# Reading a minibinder interface, substitution by substitution

The target is a DUF4292 domain-containing protein from Myroides, and the sequence used may be just one domain of it. The binding site takes in a helix at the start of its chain, a second helix further along, and nearby strands and loops.

Target sequence: MIRVLVISLCVLFTYSCKTVQLADLPKQGFLPTEQVVENSYFAKIGEEHIFRANITLFKNELSGLIVIKRIDDQQHRVVLTSDFGNTLFDFSIYSDKYAVNYAMSDINKKFILSILARDFQLFTATRLPVMKKRSLGDEIVYLGKYNKLKNVVVWDNPLARVSRLVYGTPKKAKAVYNYTESEDGKAILSIEHYNFPMRIKLIPLVEE

The binder is a 68-residue miniprotein with three helices.

Starting design: ETPRERADRHIRKLRAAARAGDLESFMYYLIMELPELVEDGYVTPEQRRYYERAYRRFERYARRELFE

In silico complex, binder last:
Amino acid sequence: MIRVLVISLCVLFTYSCKTVQLADLPKQGFLPTEQVVENSYFAKIGEEHIFRANITLFKNELSGLIVIKRIDDQQHRVVLTSDFGNTLFDFSIYSDKYAVNYAMSDINKKFILSILARDFQLFTATRLPVMKKRSLGDEIVYLGKYNKLKNVVVWDNPLARVSRLVYGTPKKAKAVYNYTESEDGKAILSIEHYNFPMRIKLIPLVEE
Amino acid sequence: ETPRERADRHIRKLRAAARAGDLESFMYYLIMELPELVEDGYVTPEQRRYYERAYRRFERYARRELFE
Repeated sequence: MIRVLVISLCVLFTYSCKTVQLADLPKQGFLPTEQVVENSYFAKIGEEHIFRANITLFKNELSGLIVIKRIDDQQHRVVLTSDFGNTLFDFSIYSDKYAVNYAMSDINKKFILSILARDFQLFTATRLPVMKKRSLGDEIVYLGKYNKLKNVVVWDNPLARVSRLVYGTPKKAKAVYNYTESEDGKAILSIEHYNFPMRIKLIPLVEE
Repeated sequence: ETPRERADRHIRKLRAAARAGDLESFMYYLIMELPELVEDGYVTPEQRRYYERAYRRFERYARRELFE
């Protein structure tokens, strides 16, 4: 009994996750660069951005209104409120750390909070150091580092804005972060995680 | 259902997910359902030792596959 359980647990963790490759990014096409890519969506200090949020976590859904605001040069605040008006989570987001100001008991789990914090660190990142680049149609794809040790791939349109971030490398993508511009210049944000059952979609509120 | 009975059922589900290689179910019971039941003492000493070993191995997996 104990021996079988240990063997099964070891097999589970060695039968690990899919390696996901980004389509058709041959390594030979990347050239060295030394620059910083600007990500303007959440860059203006004091500006509040309000979205309708849907978070799928395992088989459950969380929904409500999320507010993202750049507080100063170093931090953003991210607050999700339910349809009933209670706070679901409240983060202070920095490039290299975060603080959980509040989390409801259902999501106050170490790994859930860590993944959410990383997601908002990437969405709110305003400056992305990059080391290699290539052209791909009307976009430039960059290879860079986030927080000096974490690999990031960036799709930037020089005539528009960043459209996609990937946490990981082209051969080993872990999460994809999309900025899909709408008619009024606001963006629908989406996050897909390949090895964790969480998806996030943020739809900007539109005033008439 | 009592908290002890629920903990017992969730430990059984965790073990079954591990045997089946069902990583999503394994993560669900390990992360979402069992932490409070284990903390509050509703598992046996053997179940607690099993859960704690499983959690440490999951932490190594998560470091490798989710964060690094």

Every structure and outcome here is a computed prediction, untested by experiment. Each step modifies the current lead, the best design so far, and is compared with it. Substituted positions always belong to the binder.

## Step 1

What is the likely effect of A to K at position 18, E to Q at 65 and E to R at 68? A18 in helix 1 and E65 in helix 3 only graze the target, while the backbone of the terminal E68 hydrogen-bonds to target K174.

Prediction: A large loss in binding. No reliable complex emerges. Added positive charge near target K172 and K174 may be unfavorable, but the substitutions cannot be judged separately.

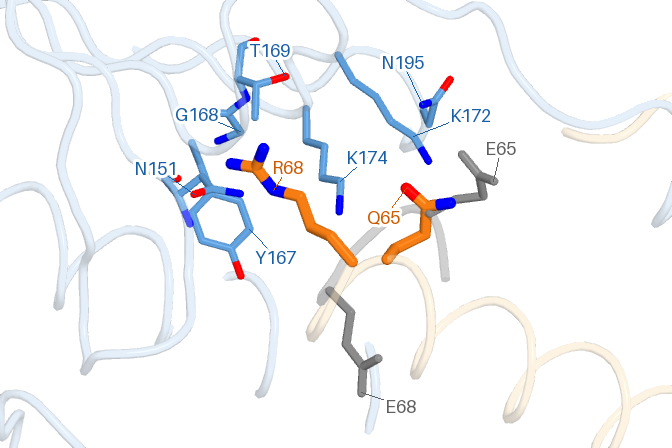
E to Q at 65 and E to R at 68, overlaid on the lead's pose near target K172 and K174, with old side chains gray, new ones orange and target residues blue. Only one of the repeated predictions is pictured each time, with dashes for its possible hydrogen bonds; the text goes by what most predictions agree on, which may be fewer bonds.

## Step 2

Would R to N at position 15, A to R at 54 and Y to V at 61 mature affinity? R15 rests on target L5, A54 brushes target L9, and Y61 lies against target F13 and S16.

Prediction: No, affinity erodes sharply. The binder's placement becomes uncertain. Losing a ring and putting a charge beside a greasy helix are both plausible causes.

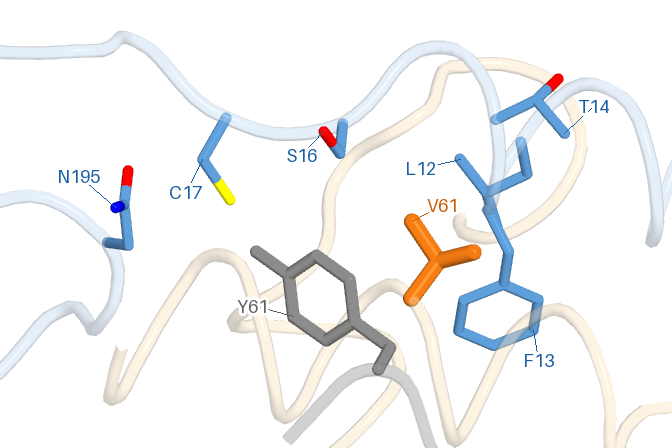
Y to V at 61, overlaid on the lead's pose near target F13 and S16.

## Step 3

Are R to N at position 53, R to V at 57 and L to P at 66 together enhancing, neutral or detrimental? In helix 3, R53 has no stable contact and R57 lies along target L9 and F13. L66 meets target N195 and F196, its backbone hydrogen-bonding to target R118.

Prediction: Strongly detrimental. No dependable pose is found. Proline may distort the end of the helix, though the other substitutions could contribute.

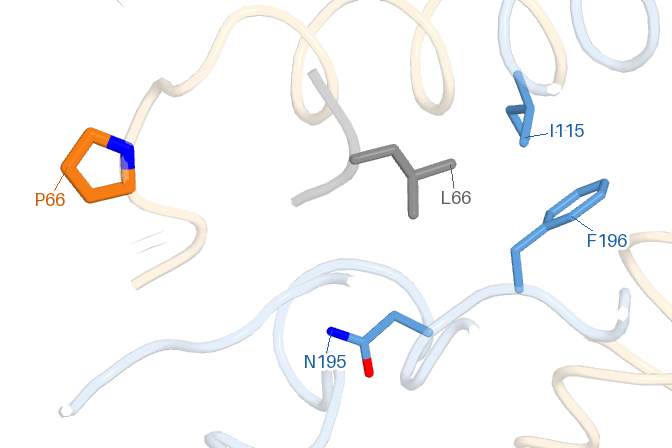
L to P at 66, overlaid on the lead's pose near target I115, N195 and F196.

## Step 4

Would Y to T at position 28 and Y to K at 55 change how the binder holds the target? Y28 in helix 2 touches target F58, and Y55 in helix 3 touches target F111.

Prediction: Essentially no difference, so the starting design remains the lead. T28 still reaches target F58, K55 makes no lasting contact, and binder E36 loses its salt bridge to target K109. Neither ring appears essential.

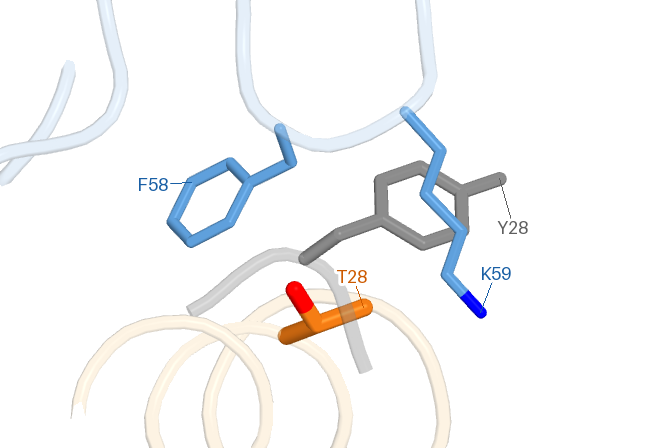
Y to T at 28, with target F58 and K59.

## Step 5

How does Y to W at position 61 alter the interaction? This helix 3 tyrosine sits against target F13 and S16.

Prediction: The interaction is enhanced, and the variant becomes the current lead. W61 keeps target F13 and reaches C17 and N195, while binder L23 picks up target S16. The larger ring probably bridges the target's first helix and its N195 loop.

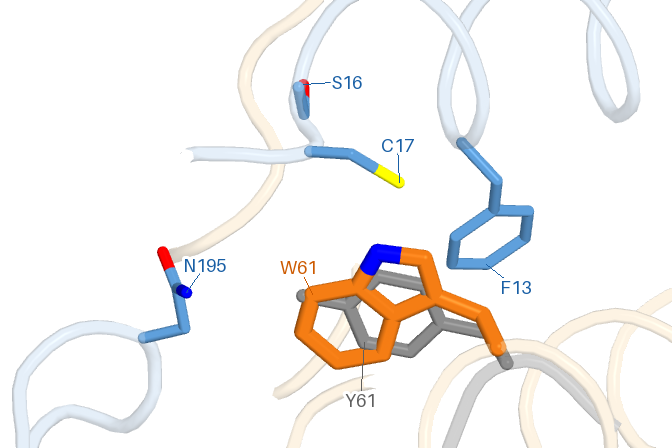
Y to W at 61, with target F13, S16, C17 and N195.

## Step 6

Does binding go up, down or stay flat with F to W at position 67 and E to Q at 68? In the binder's tail, F67 covers target F111, S114 and I115. The backbones of F67 and E68 hydrogen-bond to target Y167 and K174, respectively.

Prediction: Up, and both substitutions are carried forward. W67 lies on target S114, I115 and R118, and the two residues trade backbone partners. Tryptophan may cover this helix better, but its contribution cannot be separated from glutamine's.

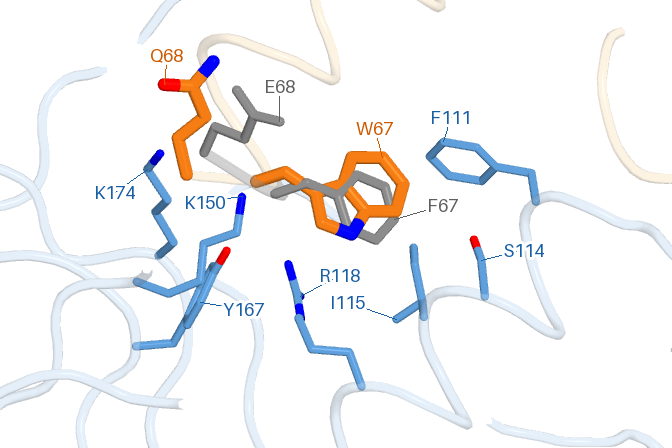
F to W at 67 and E to Q at 68, with target I115, R118, Y167 and K174.

## Step 7

What is the likely effect of I to V at position 31? From helix 2, I31 nestles among target F111, I112 and F196.

Prediction: A loss in binding, so I31 stays. V31 touches target F58 and F111 but loses I112 and F196, and binder E65 loses a salt bridge to target K172. Valine, one carbon smaller, probably underfills this hydrophobic patch.

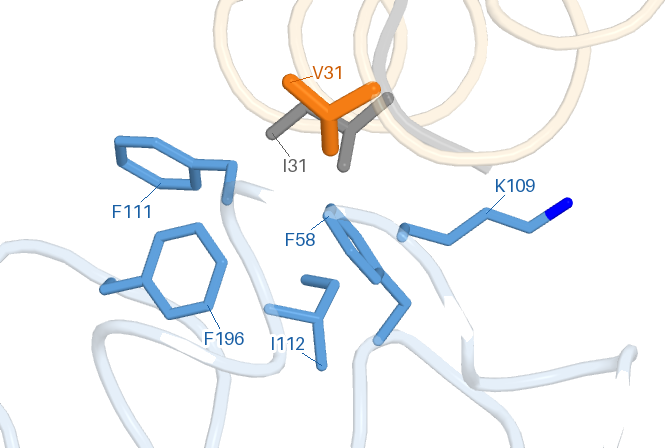
I to V at 31, with target F58, F111, I112 and F196.

## Step 8

Would L to I at position 66 mature affinity? L66 contacts target F111, N195 and F196, with a backbone hydrogen bond to target R118.

Prediction: No, affinity stays about flat, and the lead is unchanged. I66 preserves all but the N195 contact, which binder E65 takes up. The two similarly sized hydrophobic side chains seem interchangeable here.

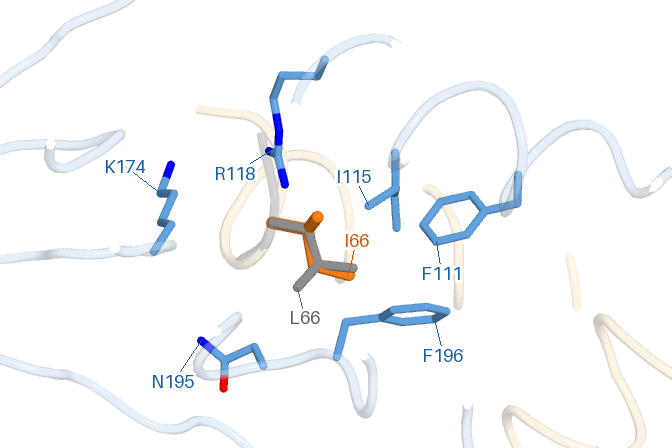
L to I at 66, with target F111, R118, N195 and F196.

## Step 9

Are R to E at position 19, R to A at 57 and L to I at 66 together enhancing, neutral or detrimental? R19 in helix 1 has no steady partner, R57 spans target L9, C10 and F13, and L66 sits as before.

Prediction: Enhancing, and all three enter the lead. E19 skims target L5 and S8, A57 touches only target F13, and I66 keeps leucine's contacts. Binder R15 gains target L5, and binder E65 hydrogen-bonds to target N195 through its backbone. Since I66 alone is neutral, the gain probably involves 19 or 57, perhaps by removing positive charge beside the hydrophobic helix.

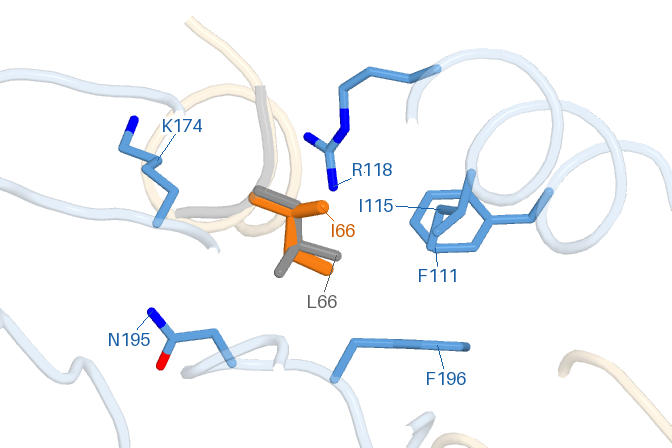
L to I at 66, with target F111, I115, N195 and F196.

## Step 10

Would A to I at position 18 change how the binder holds the target? A18 lightly touches target S8, L9 and L12.

Prediction: Essentially no difference, and alanine stays. I18 settles against target S8 and L9, but binder R15, R53 and A54 lose contacts along the same target helix. Gains and losses may cancel.

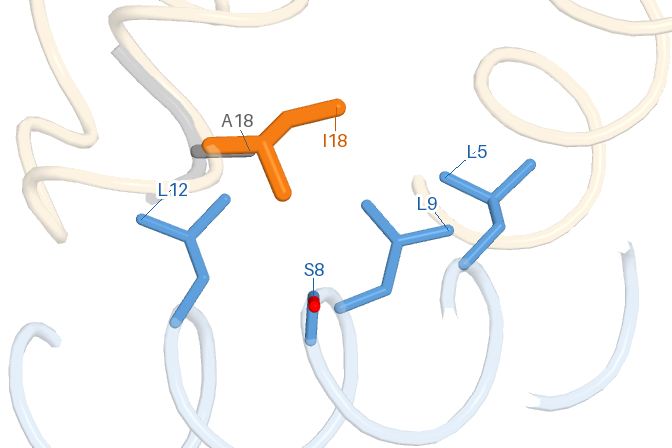
A to I at 18, with target S8, L9 and L12.

## Step 11

How do D to E at position 22, A to E at 57 and E to Y at 65 alter the interaction? Loop residue D22 grazes target L12, and A57 touches target F13. E65 contacts target C17 and N195 and forms a salt bridge with K172.

Prediction: The interaction is greatly diminished. E22 changes little, E57 puts an acid against target L9 and F13, and Y65 retains only target C17. The misplaced charge, the lost salt bridge or both could be responsible.

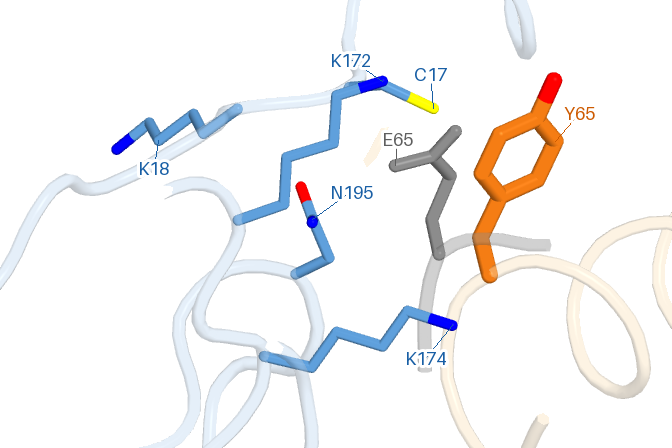
E to Y at 65, with target C17, K172 and N195.

## Step 12

Does binding go up, down or stay flat with L to I at position 23, A to G at 54 and F to R at 58? L23 in helix 2 meets target L12, F13 and S16. In helix 3, A54 meets target L9, and binder F58 lies between target F13 and F111.

Prediction: Far down. No trustworthy arrangement remains. Arginine may fit poorly between two aromatic rings and glycine may loosen the helix, but neither is tested alone.

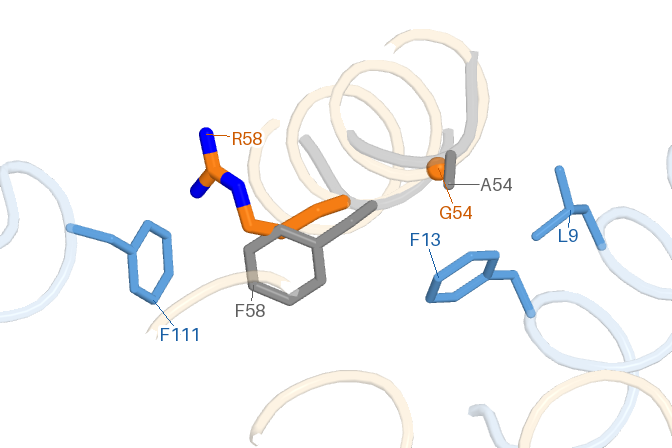
F to R at 58 and A to G at 54, overlaid on the lead's pose near target L9, F13 and F111.

## Step 13

What is the likely effect of L to Y at position 23, M to Y at 32 and W to E at 67? L23 sits as before, M32 in helix 2 contacts target L57, F58 and I112, and W67 covers target F111, S114, I115 and R118.

Prediction: A large loss in binding. Y23 gives up target F13, Y32 shifts toward target D106 and K109, and E67 merely brushes target L149 and Y167. Hydrophobic packing suffers at each position, so the cost may be shared.

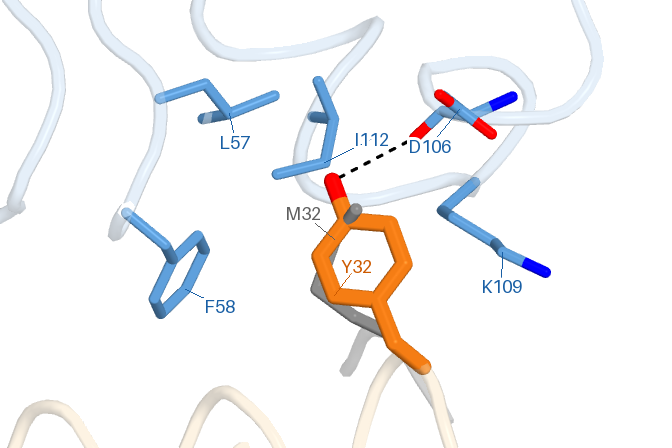
M to Y at 32, with target L57, F58, D106 and I112.

## Step 14

Would R to N at position 15, I to E at 31 and R to F at 53 mature affinity? R15 touches target L5, I31 occupies its patch, and R53 now lies along target V6 and L9.

Prediction: No, affinity erodes sharply. N15 hardly reaches target L5, which F53 picks up. E31 contacts target K109 and I112 and hydrogen-bonds to the F111 backbone, but loses F196. Given step 7, an acid in this patch is a likely, though unproven, cause.

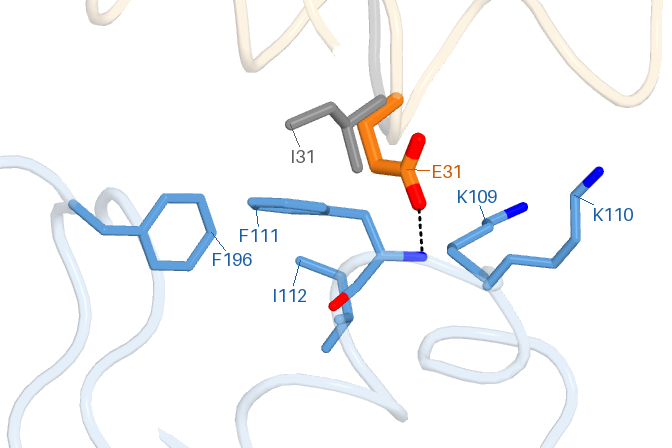
I to E at 31, with target K109, F111, I112 and F196.

## Step 15

Are E to L at position 19, Y to F at 55 and E to D at 65 together enhancing, neutral or detrimental? E19 skims target L5 and S8, Y55 grazes target F111, and E65 engages target C17, K172 and N195.

Prediction: Detrimental. L19 rests on target L5 and S8, and F55 has no stable contact. D65 keeps the salt bridge but loses target C17 and N195, while binder Q68 loses its hydrogen bonds to target N151. Aspartate may be too short, although it is not tested alone.

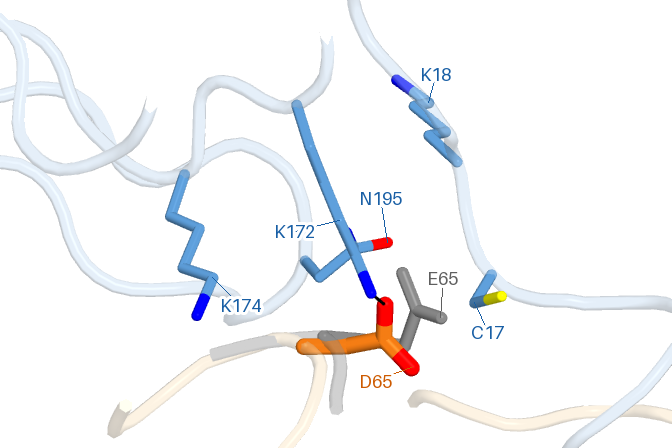
E to D at 65, with target C17, K172 and N195.

## The resulting design

The best design comes from step 9 and carries E19, A57, W61, I66, W67 and Q68. It is predicted to bind far better than the starting design, with a confidently modelled interface.

Final design: ETPRERADRHIRKLRAAAEAGDLESFMYYLIMELPELVEDGYVTPEQRRYYERAYRAFERWARREIWQ

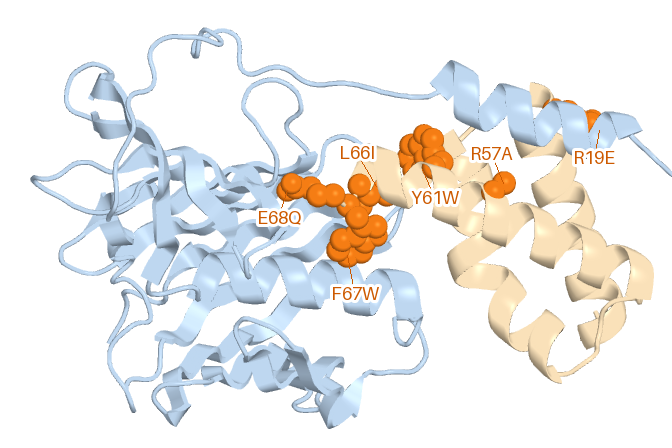
The final complex, with the target pale blue, the binder pale orange and side chains differing from the start as orange spheres.

## What this target wants

The predictions favor a hydrophobic core running along binder helices 2 and 3. The clearest evidence, from single substitutions, supports tryptophan at 61 against target F13 and N195, isoleucine at 31 among target F111, I112 and F196, and either leucine or isoleucine at 66. Binder L23, F26, M27, M32 and F58 complete this surface in the model.

Combined substitutions suggest, less firmly, a large aromatic at 67 over target I115 and R118, glutamine at 68 beside target N151, a small side chain at 57, and glutamate at 65 reaching both target K172 and N195. Positions 28 and 55 appear tolerant, and isoleucine at 18 brings no predicted gain.

The predictions disfavor shrinking position 31. With less certainty, they also warn against charges at 31, 54, 58 or 67, an acid at 57, and proline or glycine in helix 3.